The target is the DUF7480 domain-containing protein from Enterobacterales, and the binder is a nanobody, numbered sequentially along the chain shown.

Target sequence: MVIKRYSALFFRGLTVPFVFLLAGCPGKGDQLQLDETTQVKLVSDSICFRITNPQDYQPAIISINLRGTPPKKQGFIDNPSLSIRSEQLCIPPSFYQFADNGKYIVDFVLTSAGNVDEPRKFVVGVGIDHGQVYNFPLTDKEILRPYGSIEVSE

Starting nanobody, the first baseline: EVQLQASGGGFVQPGGSLRLSCAASGSLSRFFVIGWFRQAPGKEREFVSAIRTVGRGTSYYADSVKGRFTISRDNSKNTVYLQMNSLRAEDTATYYCAPALGFHYGEAEAYWGQGTQVTVSS

The structures and binding outcomes below are all computed estimates, drawn from predicted interfaces; none has been measured.

## Candidate 1: Arg30Pro

The swap Arg30Pro, in CDR1, is disfavored by the calculation, so the starting design remains the baseline. Arg30 only grazes the target's Phe76, whereas Pro30 rests against it more fully. That local gain comes with a shift in how the whole binder sits. The contacts at this position don't explain the poorer result.

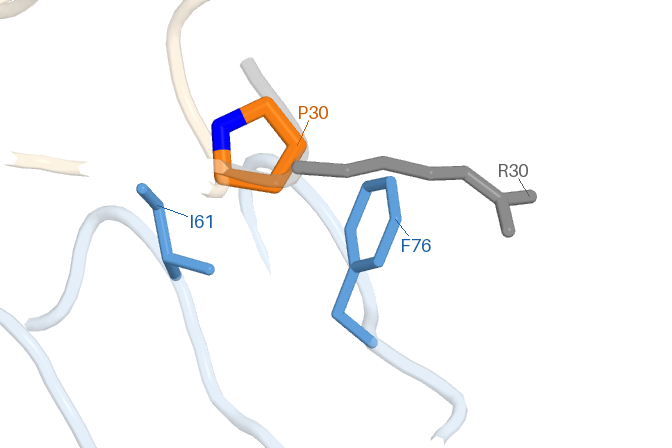
Close-up of Arg30Pro, with the old side chain gray, the new one orange, and the target's Ile61 and Phe76 blue. Dashes in these pictures mark polar contacts in a single prediction; a bond that most other predictions lack is treated as absent in the text.

## Candidate 2: Thr58Tyr

With Thr58Tyr, in CDR2, predicted binding is weaker, and the baseline is unchanged. Thr58 has a slight contact with the target's Asp117; Tyr58 keeps no lasting contact at all. The binder also moves, and two hydrogen bonds disappear elsewhere: one between the backbones of binder Tyr61 and target Asp30, and one from the Asp63 side chain to the backbone of target Gly29. Tyrosine's greater size may be what disturbs this edge.

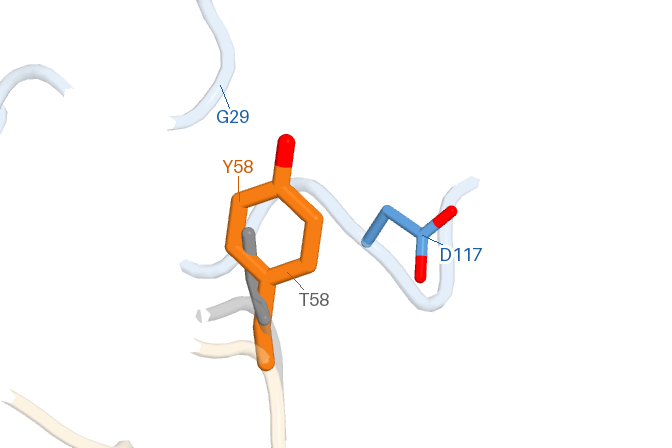
Close-up of Thr58Tyr, with the target's Gly29 and Asp117.

## Candidate 3: Leu101Gly

Leu101Gly, in CDR3, is predicted to be strongly advantageous, by a large margin, and it becomes part of the baseline. Leu101 lies against the target's Leu144, a match of two nonpolar side chains, yet Gly101 merely brushes that residue. The binder resettles, and its Phe103 now stacks up against target Phe76. As this is a single swap, the gain belongs to it. A likely reason is that removing leucine's bulk lets the binder settle into a better position.

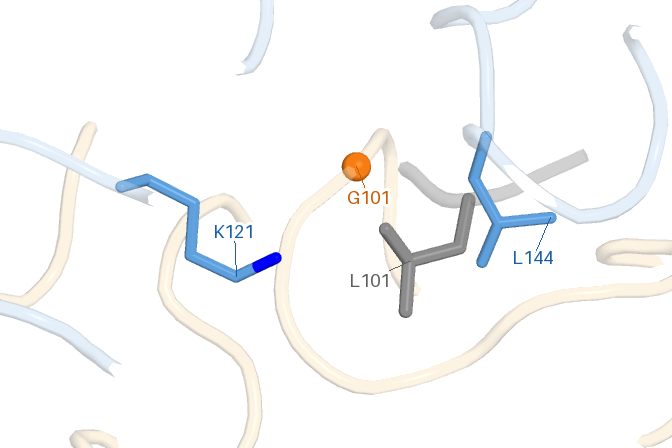
Close-up of Leu101Gly, with the target's Lys121 and Leu144.

## Candidate 4: Ser29Leu

Ser29Leu, in CDR1, makes a poorer predicted binder than the baseline, which carries on without it. Ser29 lightly touches the target's Ile61 and Asp78. Leu29 makes a fuller contact with Ile61, as one nonpolar side chain might with another, but no longer reaches Asp78. The contacts alone don't show why the balance is unfavorable.

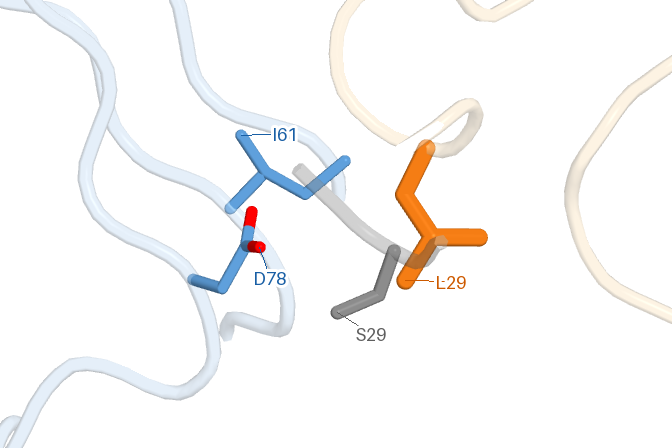
Close-up of Ser29Leu, with the target's Ile61 and Asp78.

## Candidate 5: Ser29Tyr

At the same position, Ser29Tyr is also predicted to be damaging, and the baseline stands. Tyr29, like leucine, trades the light touches on target Ile61 and Asp78 for a broader contact with Ile61. This time the binder changes position as well. More surface against Ile61 evidently isn't enough in the model, though the contacts don't say what is lost.

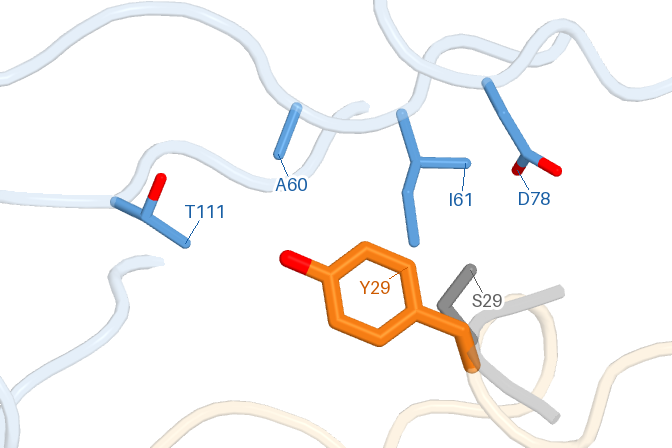
Close-up of Ser29Tyr, with the target's Ala60, Ile61, Asp78 and Thr111.

## Candidate 6: Ala100Phe

Predicted binding is much weaker with Ala100Phe, in CDR3, and the swap is not carried forward. Ala100 has only a glancing contact with the target's Leu32, while Phe100 lies firmly against it. Nonpolar meets nonpolar, so the chemistry looks suitable; the likelier problem is size, with a large ring placed where a small side chain sat.

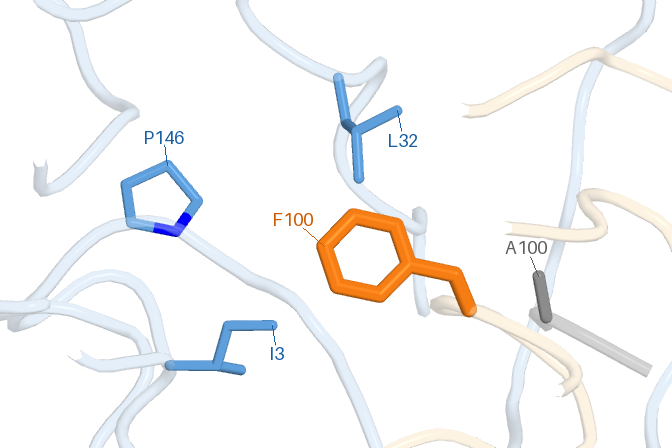
Close-up of Ala100Phe, with the target's Ile3, Leu32 and Pro146.

## Candidate 7: Ala100Ile + His104Gly

The pair Ala100Ile + His104Gly, both in CDR3, is disfavored by the calculation, leaving the baseline as it was. Ile100 presses on target Leu32 where alanine just touched it. At position 104, histidine's faint contact with target Pro71 becomes glycine's equally faint contact with Pro71 and Gln74. The binder also shifts. Added bulk at position 100 may again be a cost, but the pair doesn't isolate it.

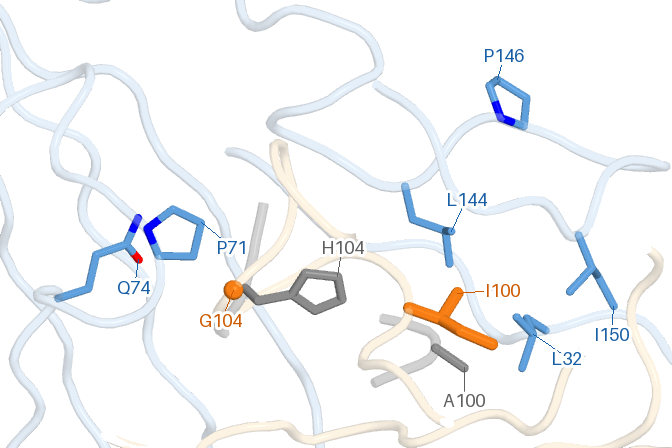
Close-up of Ala100Ile + His104Gly, with the target's Leu32, Pro71, Gln74, Leu144, Pro146 and Ile150.

## Candidate 8: Tyr105Gln + Ala110Asp

Tyr105Gln + Ala110Asp, again in CDR3, gives a poorer predicted binder, and neither swap is kept. Tyr105 rests on the target's Gln74, Ile105, Glu142 and Leu144; Gln105 has only light contacts with Pro71, Lys141 and Glu142. Asp110 preserves the backbone hydrogen bond that Ala110 makes to target Lys72. Elsewhere, binder Arg30 gains a hydrogen bond to the backbone of Gln74, but Arg52 loses its bond to Gln33. That lost polar contact may be part of the cost.

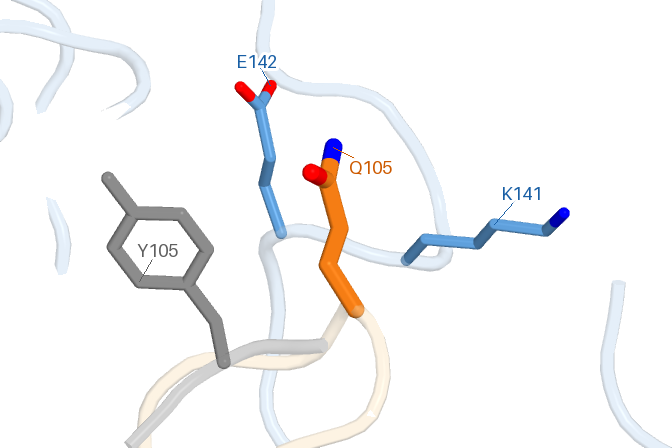
Close-up of Tyr105Gln, the old binder laid onto the new pose, with the target's Lys141 and Glu142.

## Candidate 9: Tyr105Arg + Tyr111Asn

Tyr105Arg + Tyr111Asn is predicted to be severely damaging, so the baseline holds. Arg105 forms salt bridges with the target's Asp35 and Asp107 and lies against Val123 and Glu142, but it also comes close to Lys121, which carries the same positive charge. Meanwhile, Tyr111 gives up its contact with target Lys72, Asn111 finds no stable replacement, and the backbone bond from Ala110 to Lys72 goes too. The new salt bridges presumably don't repay these losses, though the two swaps can't be judged separately.

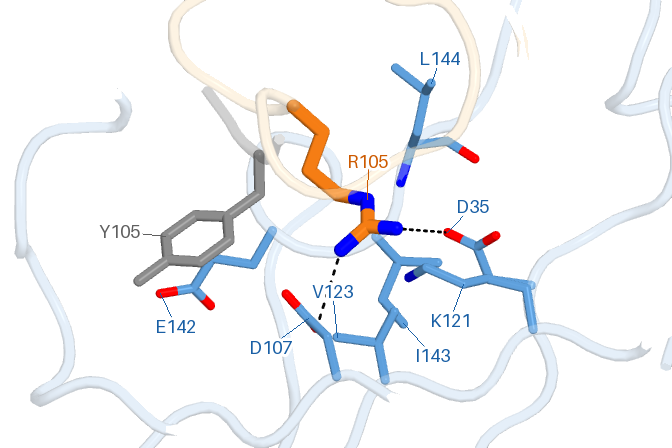
Close-up of Tyr105Arg, with the target's Asp35, Asp107, Lys121, Val123, Glu142, Ile143 and Leu144.

## Candidate 10: Val54Asp + Gly102Leu

The calculation strongly disfavors Val54Asp + Gly102Leu, and the baseline is retained. Val54, in CDR2, lightly touches the target's Ile61, Val109, Thr111 and Pro119. Gly102, in CDR3, makes a backbone hydrogen bond to target Lys121. With both replaced, the model can't place the binder reliably, so there are no new contacts to interpret. A negative charge at position 54 would suit this mostly nonpolar patch poorly, but leucine at 102 may be equally to blame.

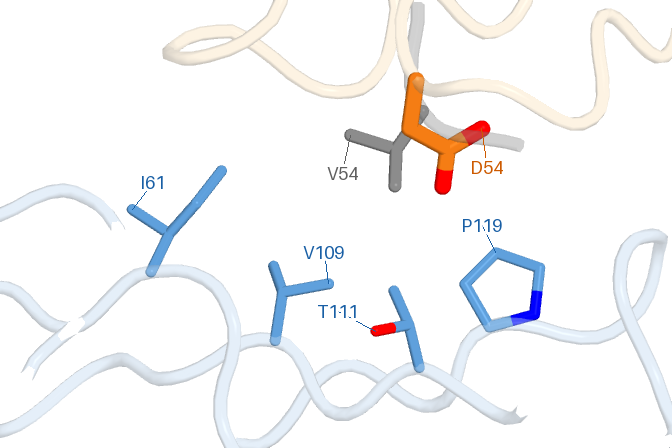
Close-up of Val54Asp, the variant laid onto the earlier design's pose, with the target's Ile61, Val109, Thr111 and Pro119.

## Candidate 11: Phe32Met + Val54Ile + Tyr105Arg

The triple swap Phe32Met + Val54Ile + Tyr105Arg is a far poorer predicted binder, and the baseline survives again. Phe32, in CDR1, covers the target's Val109, Pro119 and Lys121; Val54 and Tyr105 have the contacts already described. Here too the model settles on no dependable placement. Methionine removes an aromatic ring and arginine adds a charge, either of which could hurt, but the result doesn't separate them.

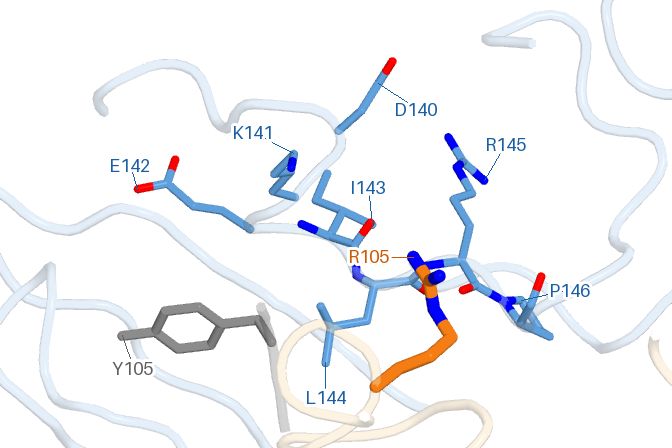
Close-up of Tyr105Arg, the variant laid onto the earlier design's pose, with the target's Asp140, Lys141, Glu142, Ile143, Leu144, Arg145 and Pro146.

## Candidate 12: Ala100Ile + Ala110Asp

Combining Ala100Ile + Ala110Asp weakens predicted binding, and the baseline stays put. Ile100 lies against target Leu32, and Asp110 keeps the backbone bond to Lys72. However, the binder moves and its Phe103 loses contact with target Phe76. Bulk at position 100 is a plausible cause, with the added charge at 110 an alternative.

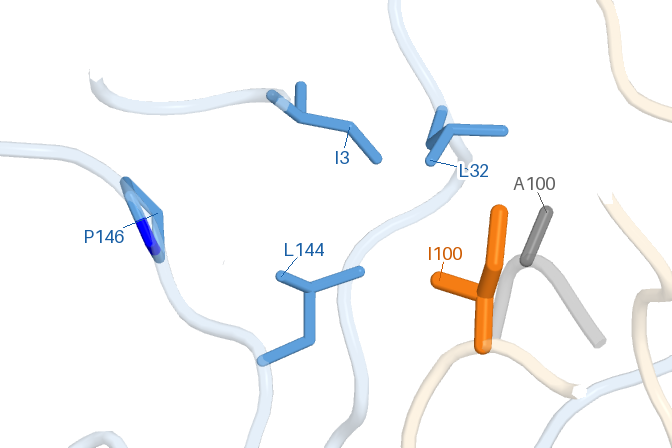
Close-up of Ala100Ile, with the target's Ile3, Leu32, Leu144 and Pro146.

## Candidate 13: Ser29His + Tyr105Phe

Ser29His + Tyr105Phe is predicted to be tolerated: binding comes out about level, and the baseline isn't replaced. His29 retains a light touch on target Ile61 but not on Asp78. Phe105 keeps the aromatic ring without the hydroxyl, and its contacts narrow to target Leu144. The hydroxyl may therefore matter little, unless the two swaps offset each other.

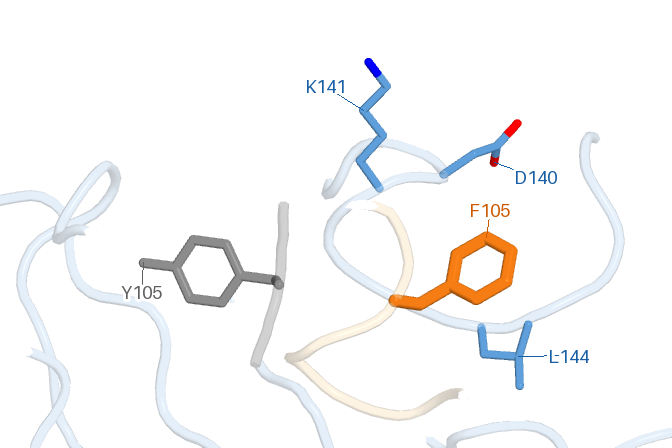
Close-up of Tyr105Phe, the old binder laid onto the new pose, with the target's Asp140, Lys141 and Leu144.

## Candidate 14: Arg52Gln + Phe103Arg

Arg52Gln + Phe103Arg is favored by the calculation, and both swaps join the baseline. In CDR2, Gln52 keeps arginine's hydrogen bond to target Gln33 and its contact with Pro119, but not the bond to the backbone of Asp117. In CDR3, Phe103 gives up a broad contact with target Ile61, Ser63, Phe76, Asp107, Val109 and Lys121; Arg103 instead forms a salt bridge with Asp107 and lies against Glu142. The binder shifts, and its Glu1 gains a salt bridge with Lys72. That new pairing of opposite charges may help, but the gain can't be assigned to either swap.

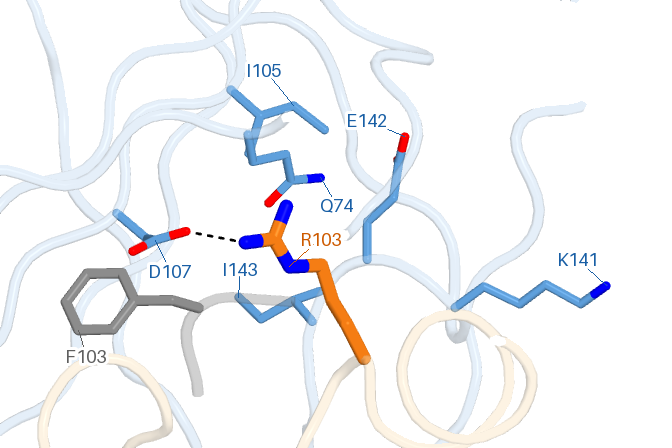
Close-up of Phe103Arg, the old binder laid onto the new pose, with the target's Gln74, Ile105, Asp107, Lys141, Glu142 and Ile143.

## Candidate 15: Val54Phe + Tyr105Trp + Gly106Asp

Predicted binding is stronger with Val54Phe + Tyr105Trp + Gly106Asp, and all three swaps enter the baseline. Val54 rests on the target's Thr111 and Pro119; Phe54 covers those and Val109. Tyr105 and Gly106 have no stable contacts in this baseline, whereas Trp105 meets Ser153 and Asp106 forms a salt bridge with Lys141. There are small trades nearby: Arg56 exchanges a backbone bond with Val116 for one to Asp117, and Gln52 leaves Pro119. Phenylalanine's larger nonpolar surface plausibly helps, but the three contributions remain unseparated.

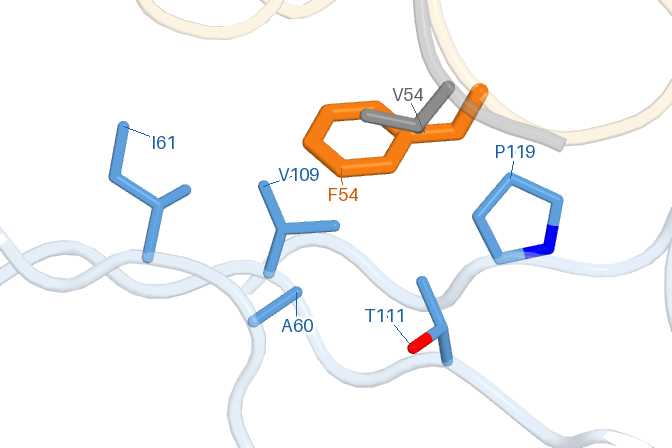
Close-up of Val54Phe, with the target's Ala60, Ile61, Val109, Thr111 and Pro119.

## Candidate 16: Arg103Ser

Arg103Ser leaves predicted binding essentially unchanged, so the baseline keeps its arginine. In the current model Arg103 only skims the target's Gln74, Ile105, Lys141 and Glu142, and Ser103 still skims the last two. With so little contact at stake, the charge at 103 probably contributes little here.

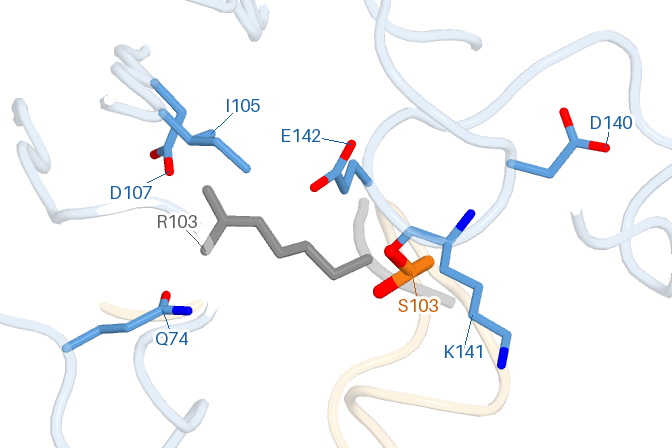
Close-up of Arg103Ser, with the target's Gln74, Ile105, Asp107, Asp140, Lys141 and Glu142.

## Candidate 17: Trp105Ala + Asp106Glu

Trp105Ala + Asp106Glu scarcely alters the prediction, and the baseline is kept. Ala105 loses tryptophan's contact with target Ser153. Glu106 stays against Lys141, though without a modelled salt bridge, and Gln52 regains its contact with Pro119. The shared negative charge at 106 may explain the tolerance, but offsetting effects are possible.

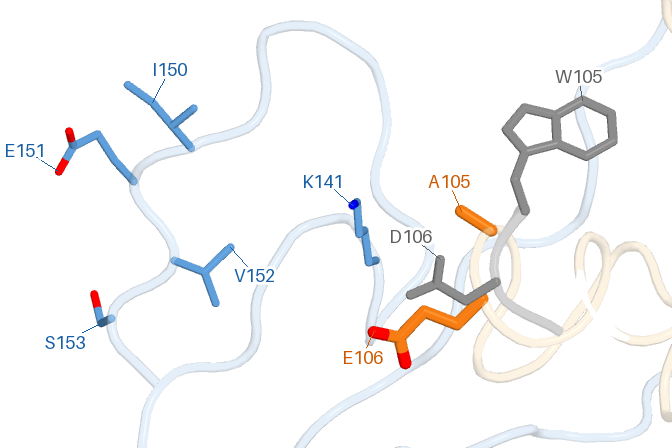
Close-up of Trp105Ala + Asp106Glu, with the target's Lys141, Ile150, Glu151, Val152 and Ser153.

## What this target wants from a binder

The overall best is the baseline set by candidate 15, which combines Leu101Gly, Arg52Gln, Phe103Arg, Val54Phe, Tyr105Trp and Gly106Asp. It is a far better predicted binder than the starting design.

Final sequence: EVQLQASGGGFVQPGGSLRLSCAASGSLSRFFVIGWFRQAPGKEREFVSAIQTFGRGTSYYADSVKGRFTISRDNSKNTVYLQMNSLRAEDTATYYCAPAGGRHWDEAEAYWGQGTQVTVSS

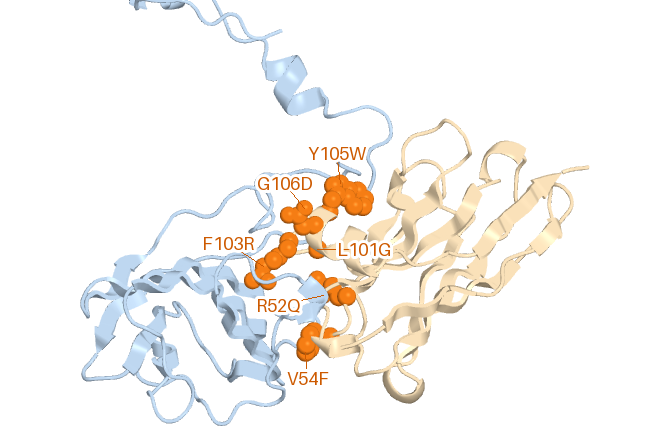
The whole final complex, with the target pale blue, the binder pale orange, and the side chains that differ from the start shown as orange spheres.

The predictions favor nonpolar aromatic side chains at binder positions 32 and 54, facing the target's Val109 and Pro119. Phe54 arrived with other swaps, and the failures of Met32, Asp54 and Ile54 were also in combinations, so this preference is likely rather than proven. Position 52 suits a polar side chain that can hydrogen-bond to target Gln33.

In CDR3, small is the clearest theme. Glycine at 101 gave a large predicted gain by itself, and alanine at 100 is best left alone: phenylalanine was much worse, and isoleucine appeared only in weaker pairs. An acidic residue at 106 suits target Lys141. Position 105 accepts aromatics, and even alanine in the final setting, but arginine appeared only in severe failures. Position 103 seems permissive, with arginine and serine nearly equal.

At the edges, the final model pairs binder Glu1 with target Lys72 and Lys66 with Asp30, so those charges are worth keeping. Tyr60, Tyr61 and Asp63 line the target's segment from Lys28 to Gln33, and Thr58Tyr disturbed that region. Leucine or tyrosine at 29 and proline at 30 are also best avoided. Across these candidates, a new contact often failed to bring stronger predicted binding; how the whole binder settles appears to matter as much.